The target is a DUF4160 domain-containing protein from the Bacteroidota/Chlorobiota group.

Target sequence: MPTILLILGWRLFFYANEGNEPIHIHARKAEMECKYWLDTDTFDVKEAFTSNMNQQSKKEIKKIIYEHFDYIVSEWSKFFKK

Starting nanobody, numbered sequentially along the chain: EVQLVESGGGLVQPGGSLRLSCAASGFPLSLWSMSWVRQAPGKGLEWIGRIKKSGSTDYNPSLQSLVTISRDNSKNTLYLQMNSLRAEDTATYYCARTLNPTLKNGRYWGQGTTVTVSS

Here is the predicted structure of the unmutated complex.
Amino acid sequence: MPTILLILGWRLFFYANEGNEPIHIHARKAEMECKYWLDTDTFDVKEAFTSNMNQQSKKEIKKIIYEHFDYIVSEWSKFFKK
Amino acid sequence: EVQLVESGGGLVQPGGSLRLSCAASGFPLSLWSMSWVRQAPGKGLEWIGRIKKSGSTDYNPSLQSLVTISRDNSKNTLYLQMNSLRAEDTATYYCARTLNPTLKNGRYWGQGTTVTVSS
Repeated sequence: MPTILLILGWRLFFYANEGNEPIHIHARKAEMECKYWLDTDTFDVKEAFTSNMNQQSKKEIKKIIYEHFDYIVSEWSKFFKK
Repeated sequence: EVQLVESGGGLVQPGGSLRLSCAASGFPLSLWSMSWVRQAPGKGLEWIGRIKKSGSTDYNPSLQSLVTISRDNSKNTLYLQMNSLRAEDTATYYCARTLNPTLKNGRYWGQGTTVTVSS
């Protein structure tokens, strides 16, 4: 599972077996983990799941995802050959 | 580097038809909502419509009977078909990668192609 971004202690990555899913990103920092959908029609970042996270950590990762939205979509496209 | 290049503009007689093209490079246009907008001389921007990632389209209601947006993902190219053209359709036409629904939120724009409708 390739790491596509390391920022503020967050590791953003994909699992190889999720190529038939909508555009998404996984992230981990310490015990926190999450998955978010990236909607390229609405420019929206929607929670798939979060674990061991509070509202501050959710705001932090969503900000990172929004700031790197185009890059994450580009890397998703490359990794899953879409 | 993301680029959008419009082409196919020119002089056309009233009642005529024209197909504009927008060649995209640096990203697969199939993964993004794409829009067409236009600007008549001395006027503001007017949204024409969009094609979503799914391929479904939304149009400006005042134009929907006159325009069709389509794409060819294998050529990474967006199209605007215009029919029954009128003098008021004289404008510079732009394609944009917008995430919806406003033109001001678009991240990338082409240089435009000019359509002149005149006898």

All structures and binding effects described here are computed, not measured.

The first candidate makes two CDR2 replacements, R50K/K53W. Binder Arg50 grazes target Asp41, while Lys53 rests against that aspartate and forms a backbone hydrogen bond with it. The pair comes out behind the starting design in the prediction. No reliable pose emerges. Losing a positive charge beside Asp41 may contribute, but the two effects cannot be separated.

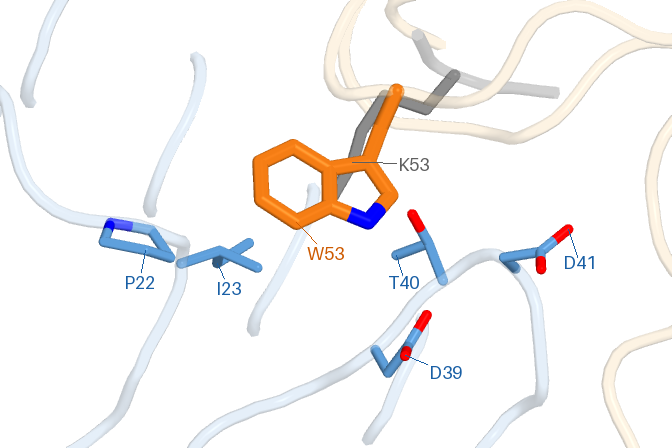
K53W, with the old side chain gray, the new one orange, and target Pro22, Ile23, Asp39, Thr40 and Asp41 blue. Throughout, dashed lines are the polar contacts of just the one model drawn; a bond that most other predictions lack is treated as absent in the text.

P28I replaces a CDR1 proline that lightly brushes target Ser77 and Lys82. Predicted affinity is essentially unchanged, and the starting design remains the current lead. Ile28 only skims Ser77, suggesting that this peripheral position contributes little.

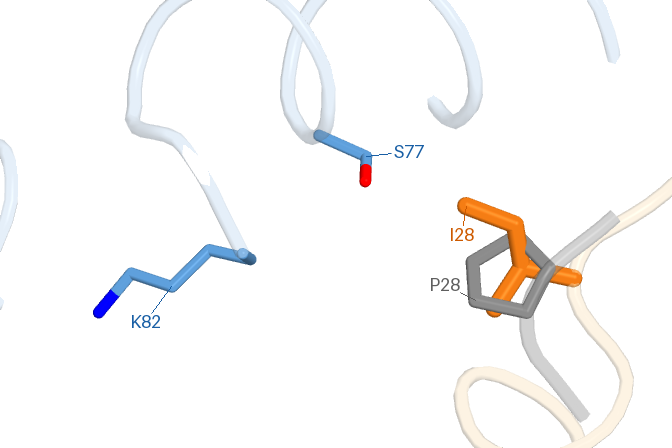
P28I beside target Ser77 and Lys82.

W32Y changes the CDR1 tryptophan that lies against Thr40 in a target loop and Phe69, Asp70 and Val73 in a target helix. This candidate is far less likely to bind, by the model, and cannot be placed with confidence. Tyrosine is also aromatic, but its single ring is probably too small to span both surfaces.

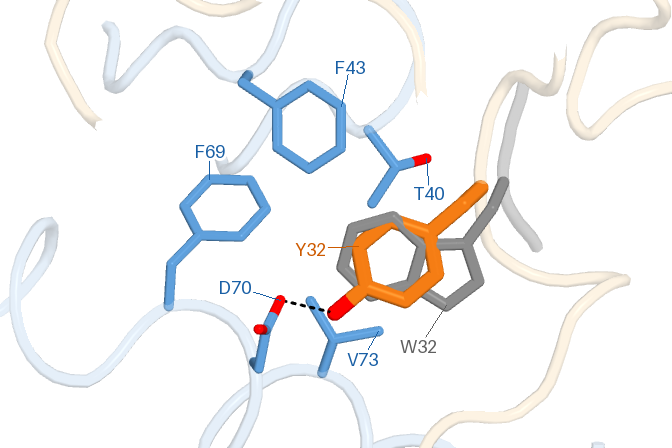
W32Y among target Thr40, Phe43, Phe69, Asp70 and Val73.

In CDR3, R107K replaces an arginine that contacts target Asp70 and forms a salt bridge with it. The candidate scores about level with the current lead and is not kept. Lys107 finds no lasting partner, so this salt bridge appears dispensable.

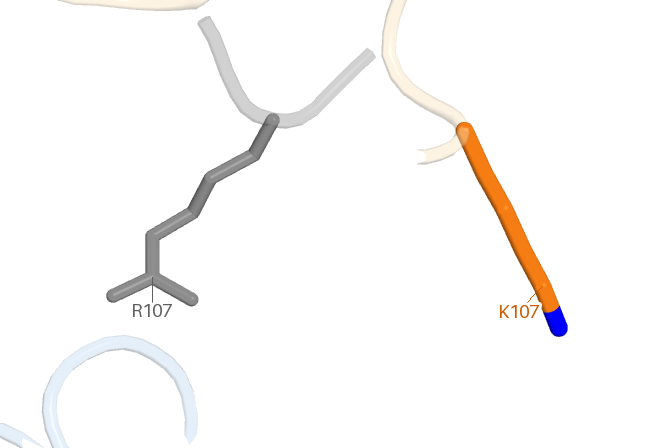
R107K, with the old binder laid onto the new pose and no target residue near enough to draw.

K52V/R107L alters CDR2 Lys52, which leans on target Asp41, along with Arg107, the partner of target Asp70. Predicted affinity decreases, and the pose is uncertain. Removing two positive charges that face aspartates plausibly weakens the attraction, though neither replacement is tested alone.

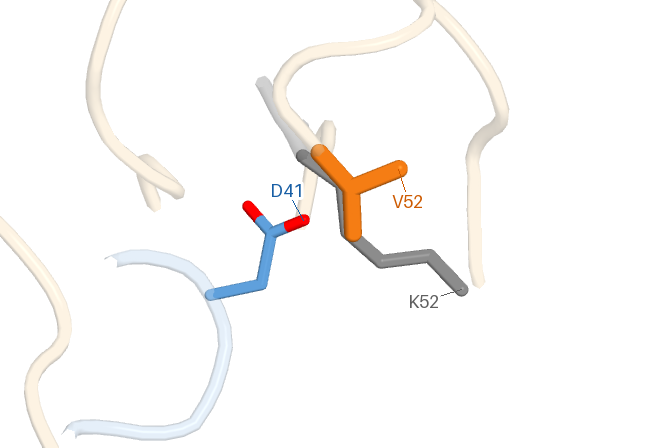
K52V next to target Asp41.

S33G removes the side chain of a CDR1 serine that hydrogen-bonds to target Asp41. Predicted affinity increases greatly, and this candidate becomes the current lead. The pose shifts: Gly33 makes a backbone-to-backbone hydrogen bond with target Thr40 and bonds through its backbone to Asp41. Binder Thr98 also gains a hydrogen bond to the Thr40 backbone and contact with target Thr42. Having no side chain probably lets glycine settle closer to the target loop.

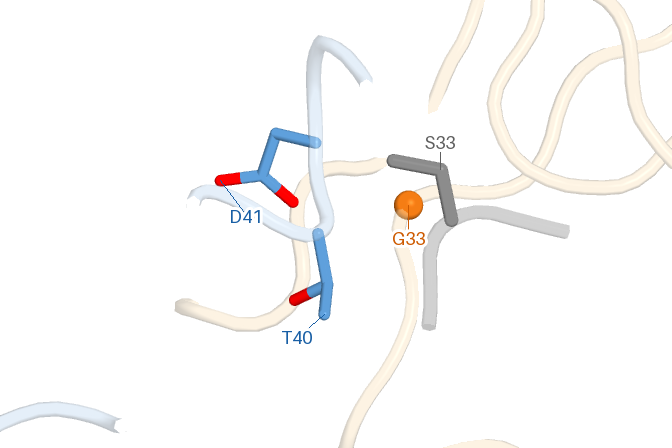
S33G with target Thr40 and Asp41.

S30R/Y108H changes CDR1 Ser30, which has no stable contact, and CDR3 Tyr108, which hydrogen-bonds to target Asp70. The pair scores above the current lead, and both replacements are carried forward. Arg30 hydrogen-bonds to target Ser77 and the backbone of Lys82, whereas His108 makes no persistent contact. Arginine's long reach is a plausible explanation, but the gain can only be assigned to the pair.

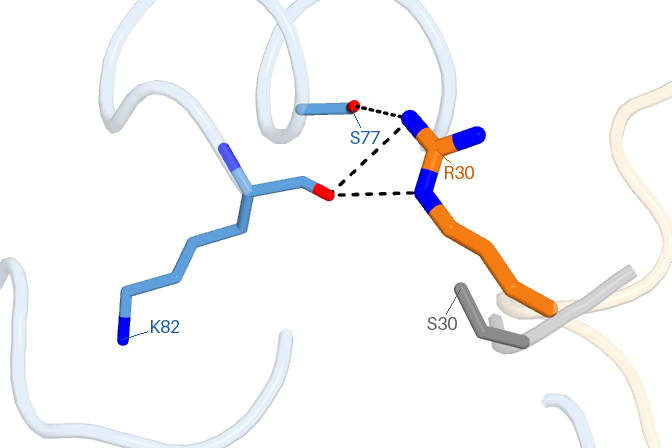
S30R near target Ser77 and Lys82.

N100T replaces a CDR3 asparagine with no consistent target partner. The candidate is more likely to bind, by the model, and takes over as the current lead. Thr100 sits against target Thr42, where its methyl-bearing branch may supply a small packing surface that asparagine lacks.

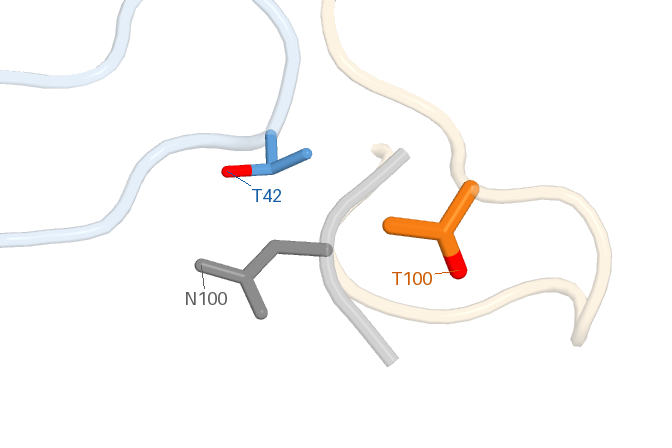
N100T beside target Thr42, with the old binder laid onto the new pose.

Nearby in CDR3, T98I changes a threonine nestled against target Asp41, Thr42 and Phe43. This replacement is expected to hurt. Ile98 keeps those contacts and adds Thr40, and binder Asn105 now meets Phe43. However, binder Thr100 leaves Thr42, and Arg30 loses its bond to target Ser77. The larger, nonpolar side chain seems to gain local packing at the expense of the wider fit.

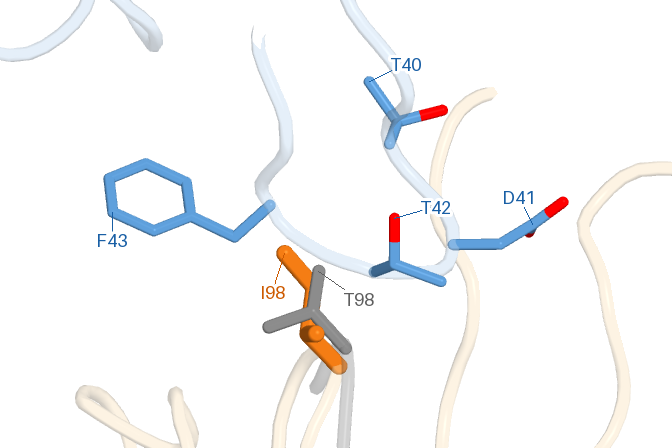
T98I against target Thr40, Asp41, Thr42 and Phe43.

N105Y replaces the CDR3 asparagine that hydrogen-bonds to the backbone of target Thr42. The candidate scores far below the current lead. Tyr105 lies against target Phe43 instead, and binder Thr98 loses contact with Thr42. Aromatic packing is apparently a poor substitute for a small amide bonded to the target backbone.

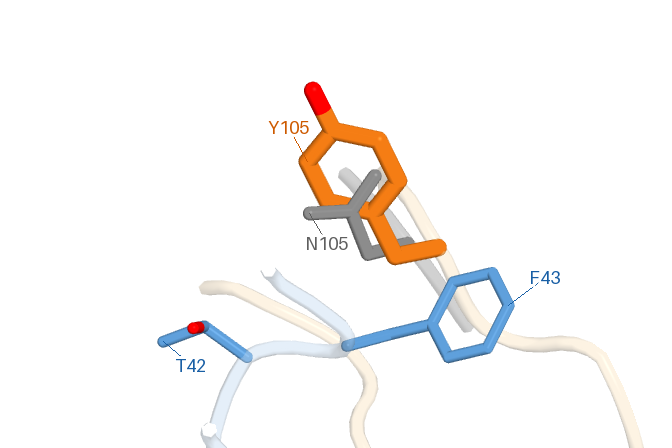
N105Y with target Thr42 and Phe43.

L31Y/W32Q alters adjacent CDR1 residues: Leu31 makes a backbone hydrogen bond to target Thr40, and Trp32 covers target Thr40, Phe69, Asp70 and Val73. Predicted affinity decreases sharply, with no dependable pose. Glutamine probably cannot replace the broad indole surface, consistent with W32Y, although Tyr31 may also contribute.

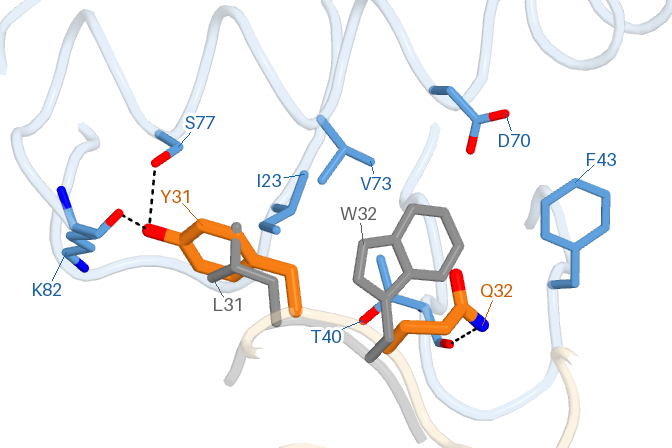
L31Y/W32Q amid target Ile23, Thr40, Phe43, Asp70, Val73, Ser77 and Lys82.

In CDR3, T98F/R107L changes Thr98, which touches target Asp41, Thr42 and Phe43, and Arg107, which in the current lead rests on Phe43. The pair comes out far behind in the prediction. Phe98 retains only Thr42 and Phe43, Leu107 disengages, and binder Thr100 and Asn105 both lose their hold on Thr42. As with T98I, bulk at position 98 may disturb CDR3, but the share due to Leu107 is unknown.

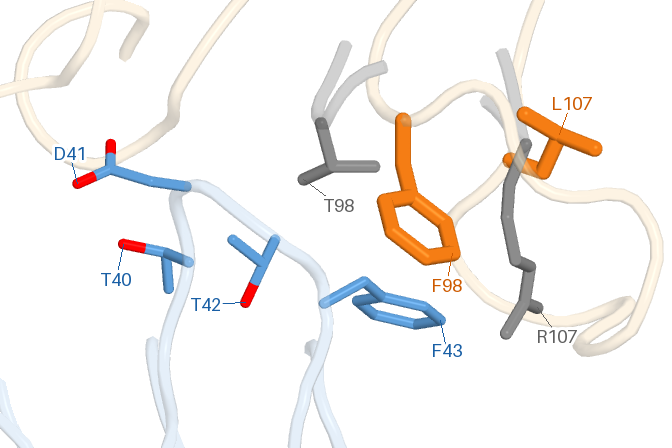
T98F/R107L near target Thr40, Asp41, Thr42 and Phe43.

L31Q/R107Y replaces the leucine whose backbone bonds to target Thr40 and the arginine beside target Phe43. By the model, binding becomes much less likely. Gln31 keeps the backbone bond and adds hydrogen bonds to target Ser77 and the Lys82 backbone. Tyr107 contacts Phe43 and target Asp70, hydrogen-bonding to the latter. Meanwhile, binder Arg30 loses Ser77, and Lys53 loses a salt bridge with target Asp41. The new bonds may displace more useful ones, though neither replacement is isolated.

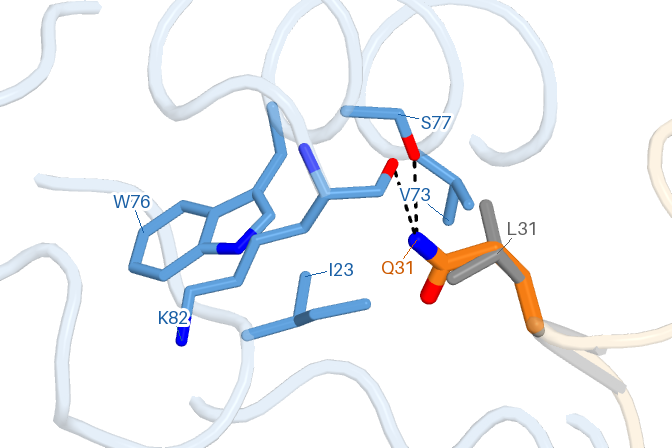
L31Q among target Ile23, Val73, Trp76, Ser77 and Lys82.

W32T puts threonine in place of the tryptophan spanning target Thr40, Phe69, Asp70 and Val73. It is expected to hurt considerably. Thr32 makes only glancing contact with target Thr40 and Asp41, while binder Leu31 now reaches Val73. A short side chain likely leaves too much of the helix uncovered for the leucine to compensate.

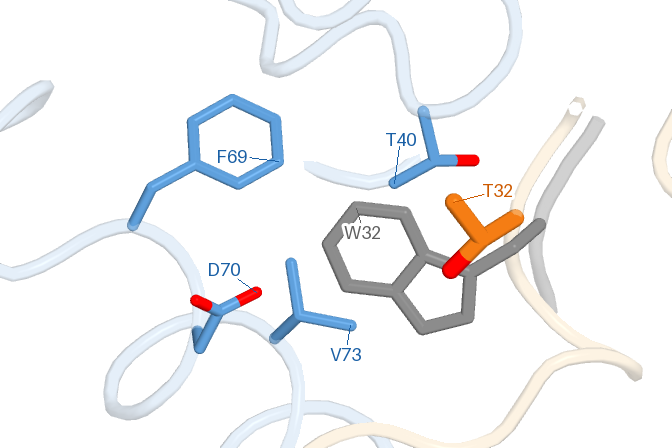
W32T with target Thr40, Phe69, Asp70 and Val73.

R30E/R107Y changes Arg30, hydrogen-bonded to target Ser77 and the Lys82 backbone, and Arg107, which lies on target Phe43. The prediction puts this candidate far behind the current lead. Glu30 trades both bonds for a salt bridge with target Lys81, and Tyr107 again engages Phe43 and Asp70. Losing the Arg30 bonds may be costly, but both candidates containing Tyr107 fare poorly, so either replacement could be responsible.

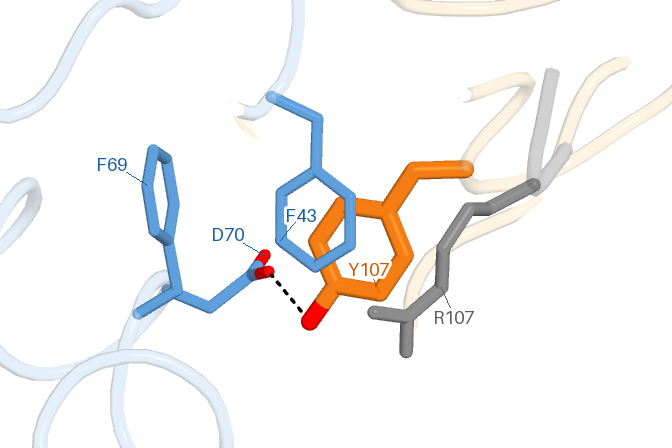
R107Y beside target Phe43, Phe69 and Asp70.

R50F replaces a CDR2 arginine that now just grazes target Thr42. Predicted affinity decreases. Phe50 presses against target Asp41, so lost contact does not explain the result. A nonpolar ring may simply suit this acidic neighbourhood less well than arginine does.

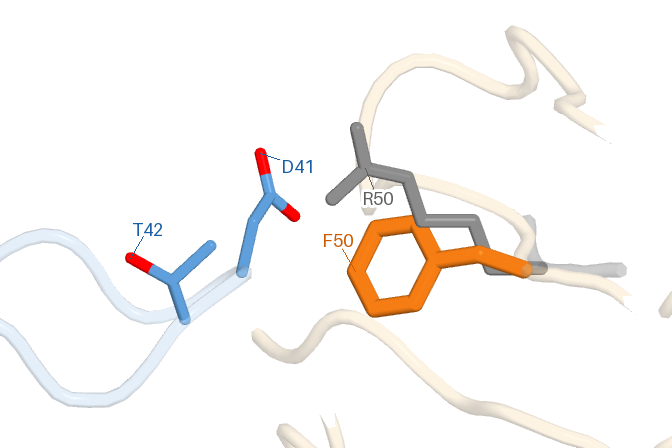
R50F next to target Asp41 and Thr42.

The best design of the series carries S30R/S33G/N100T/Y108H. It scores far above the starting nanobody, and its interface is predicted with confidence.

Final sequence: EVQLVESGGGLVQPGGSLRLSCAASGFPLRLWGMSWVRQAPGKGLEWIGRIKKSGSTDYNPSLQSLVTISRDNSKNTLYLQMNSLRAEDTATYYCARTLTPTLKNGRHWGQGTTVTVSS

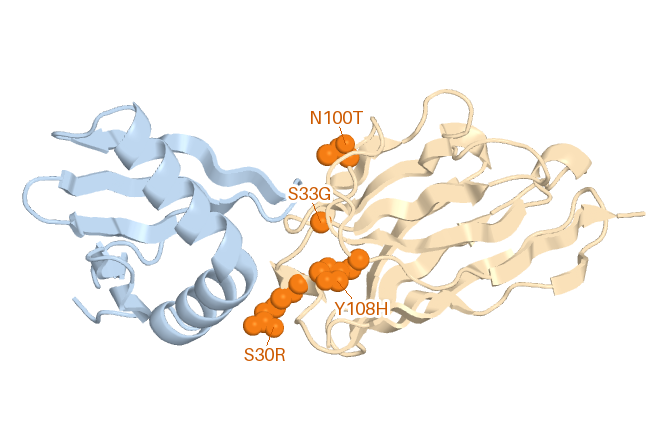
The final complex, with the target pale blue, the binder pale orange and side chains that differ from the start as orange spheres.

The predictions favor a binder that fits closely along target Thr40 to Phe43 while covering the adjacent helix. In CDR1, this means tryptophan at position 32 to span target Thr40, Phe69, Asp70 and Val73, and glycine at 33 for backbone hydrogen bonding alongside Leu31. Arginine at 30, favored together with His108, extends the interface to target Ser77 and Lys82. In CDR3, small polar side chains are preferred around target Thr42: threonine at 98 and 100, and asparagine at 105. Positive residues face the target's aspartates, with binder Lys52 and Lys53 at Asp41, Arg50 nearby, and Arg97 at Asp70.

The predictions disfavor shrinking Trp32, adding bulk at 98 or 105, and placing hydrophobic residues where CDR2 is basic. Extra contacts are not expected to help when they come at the cost of this existing network.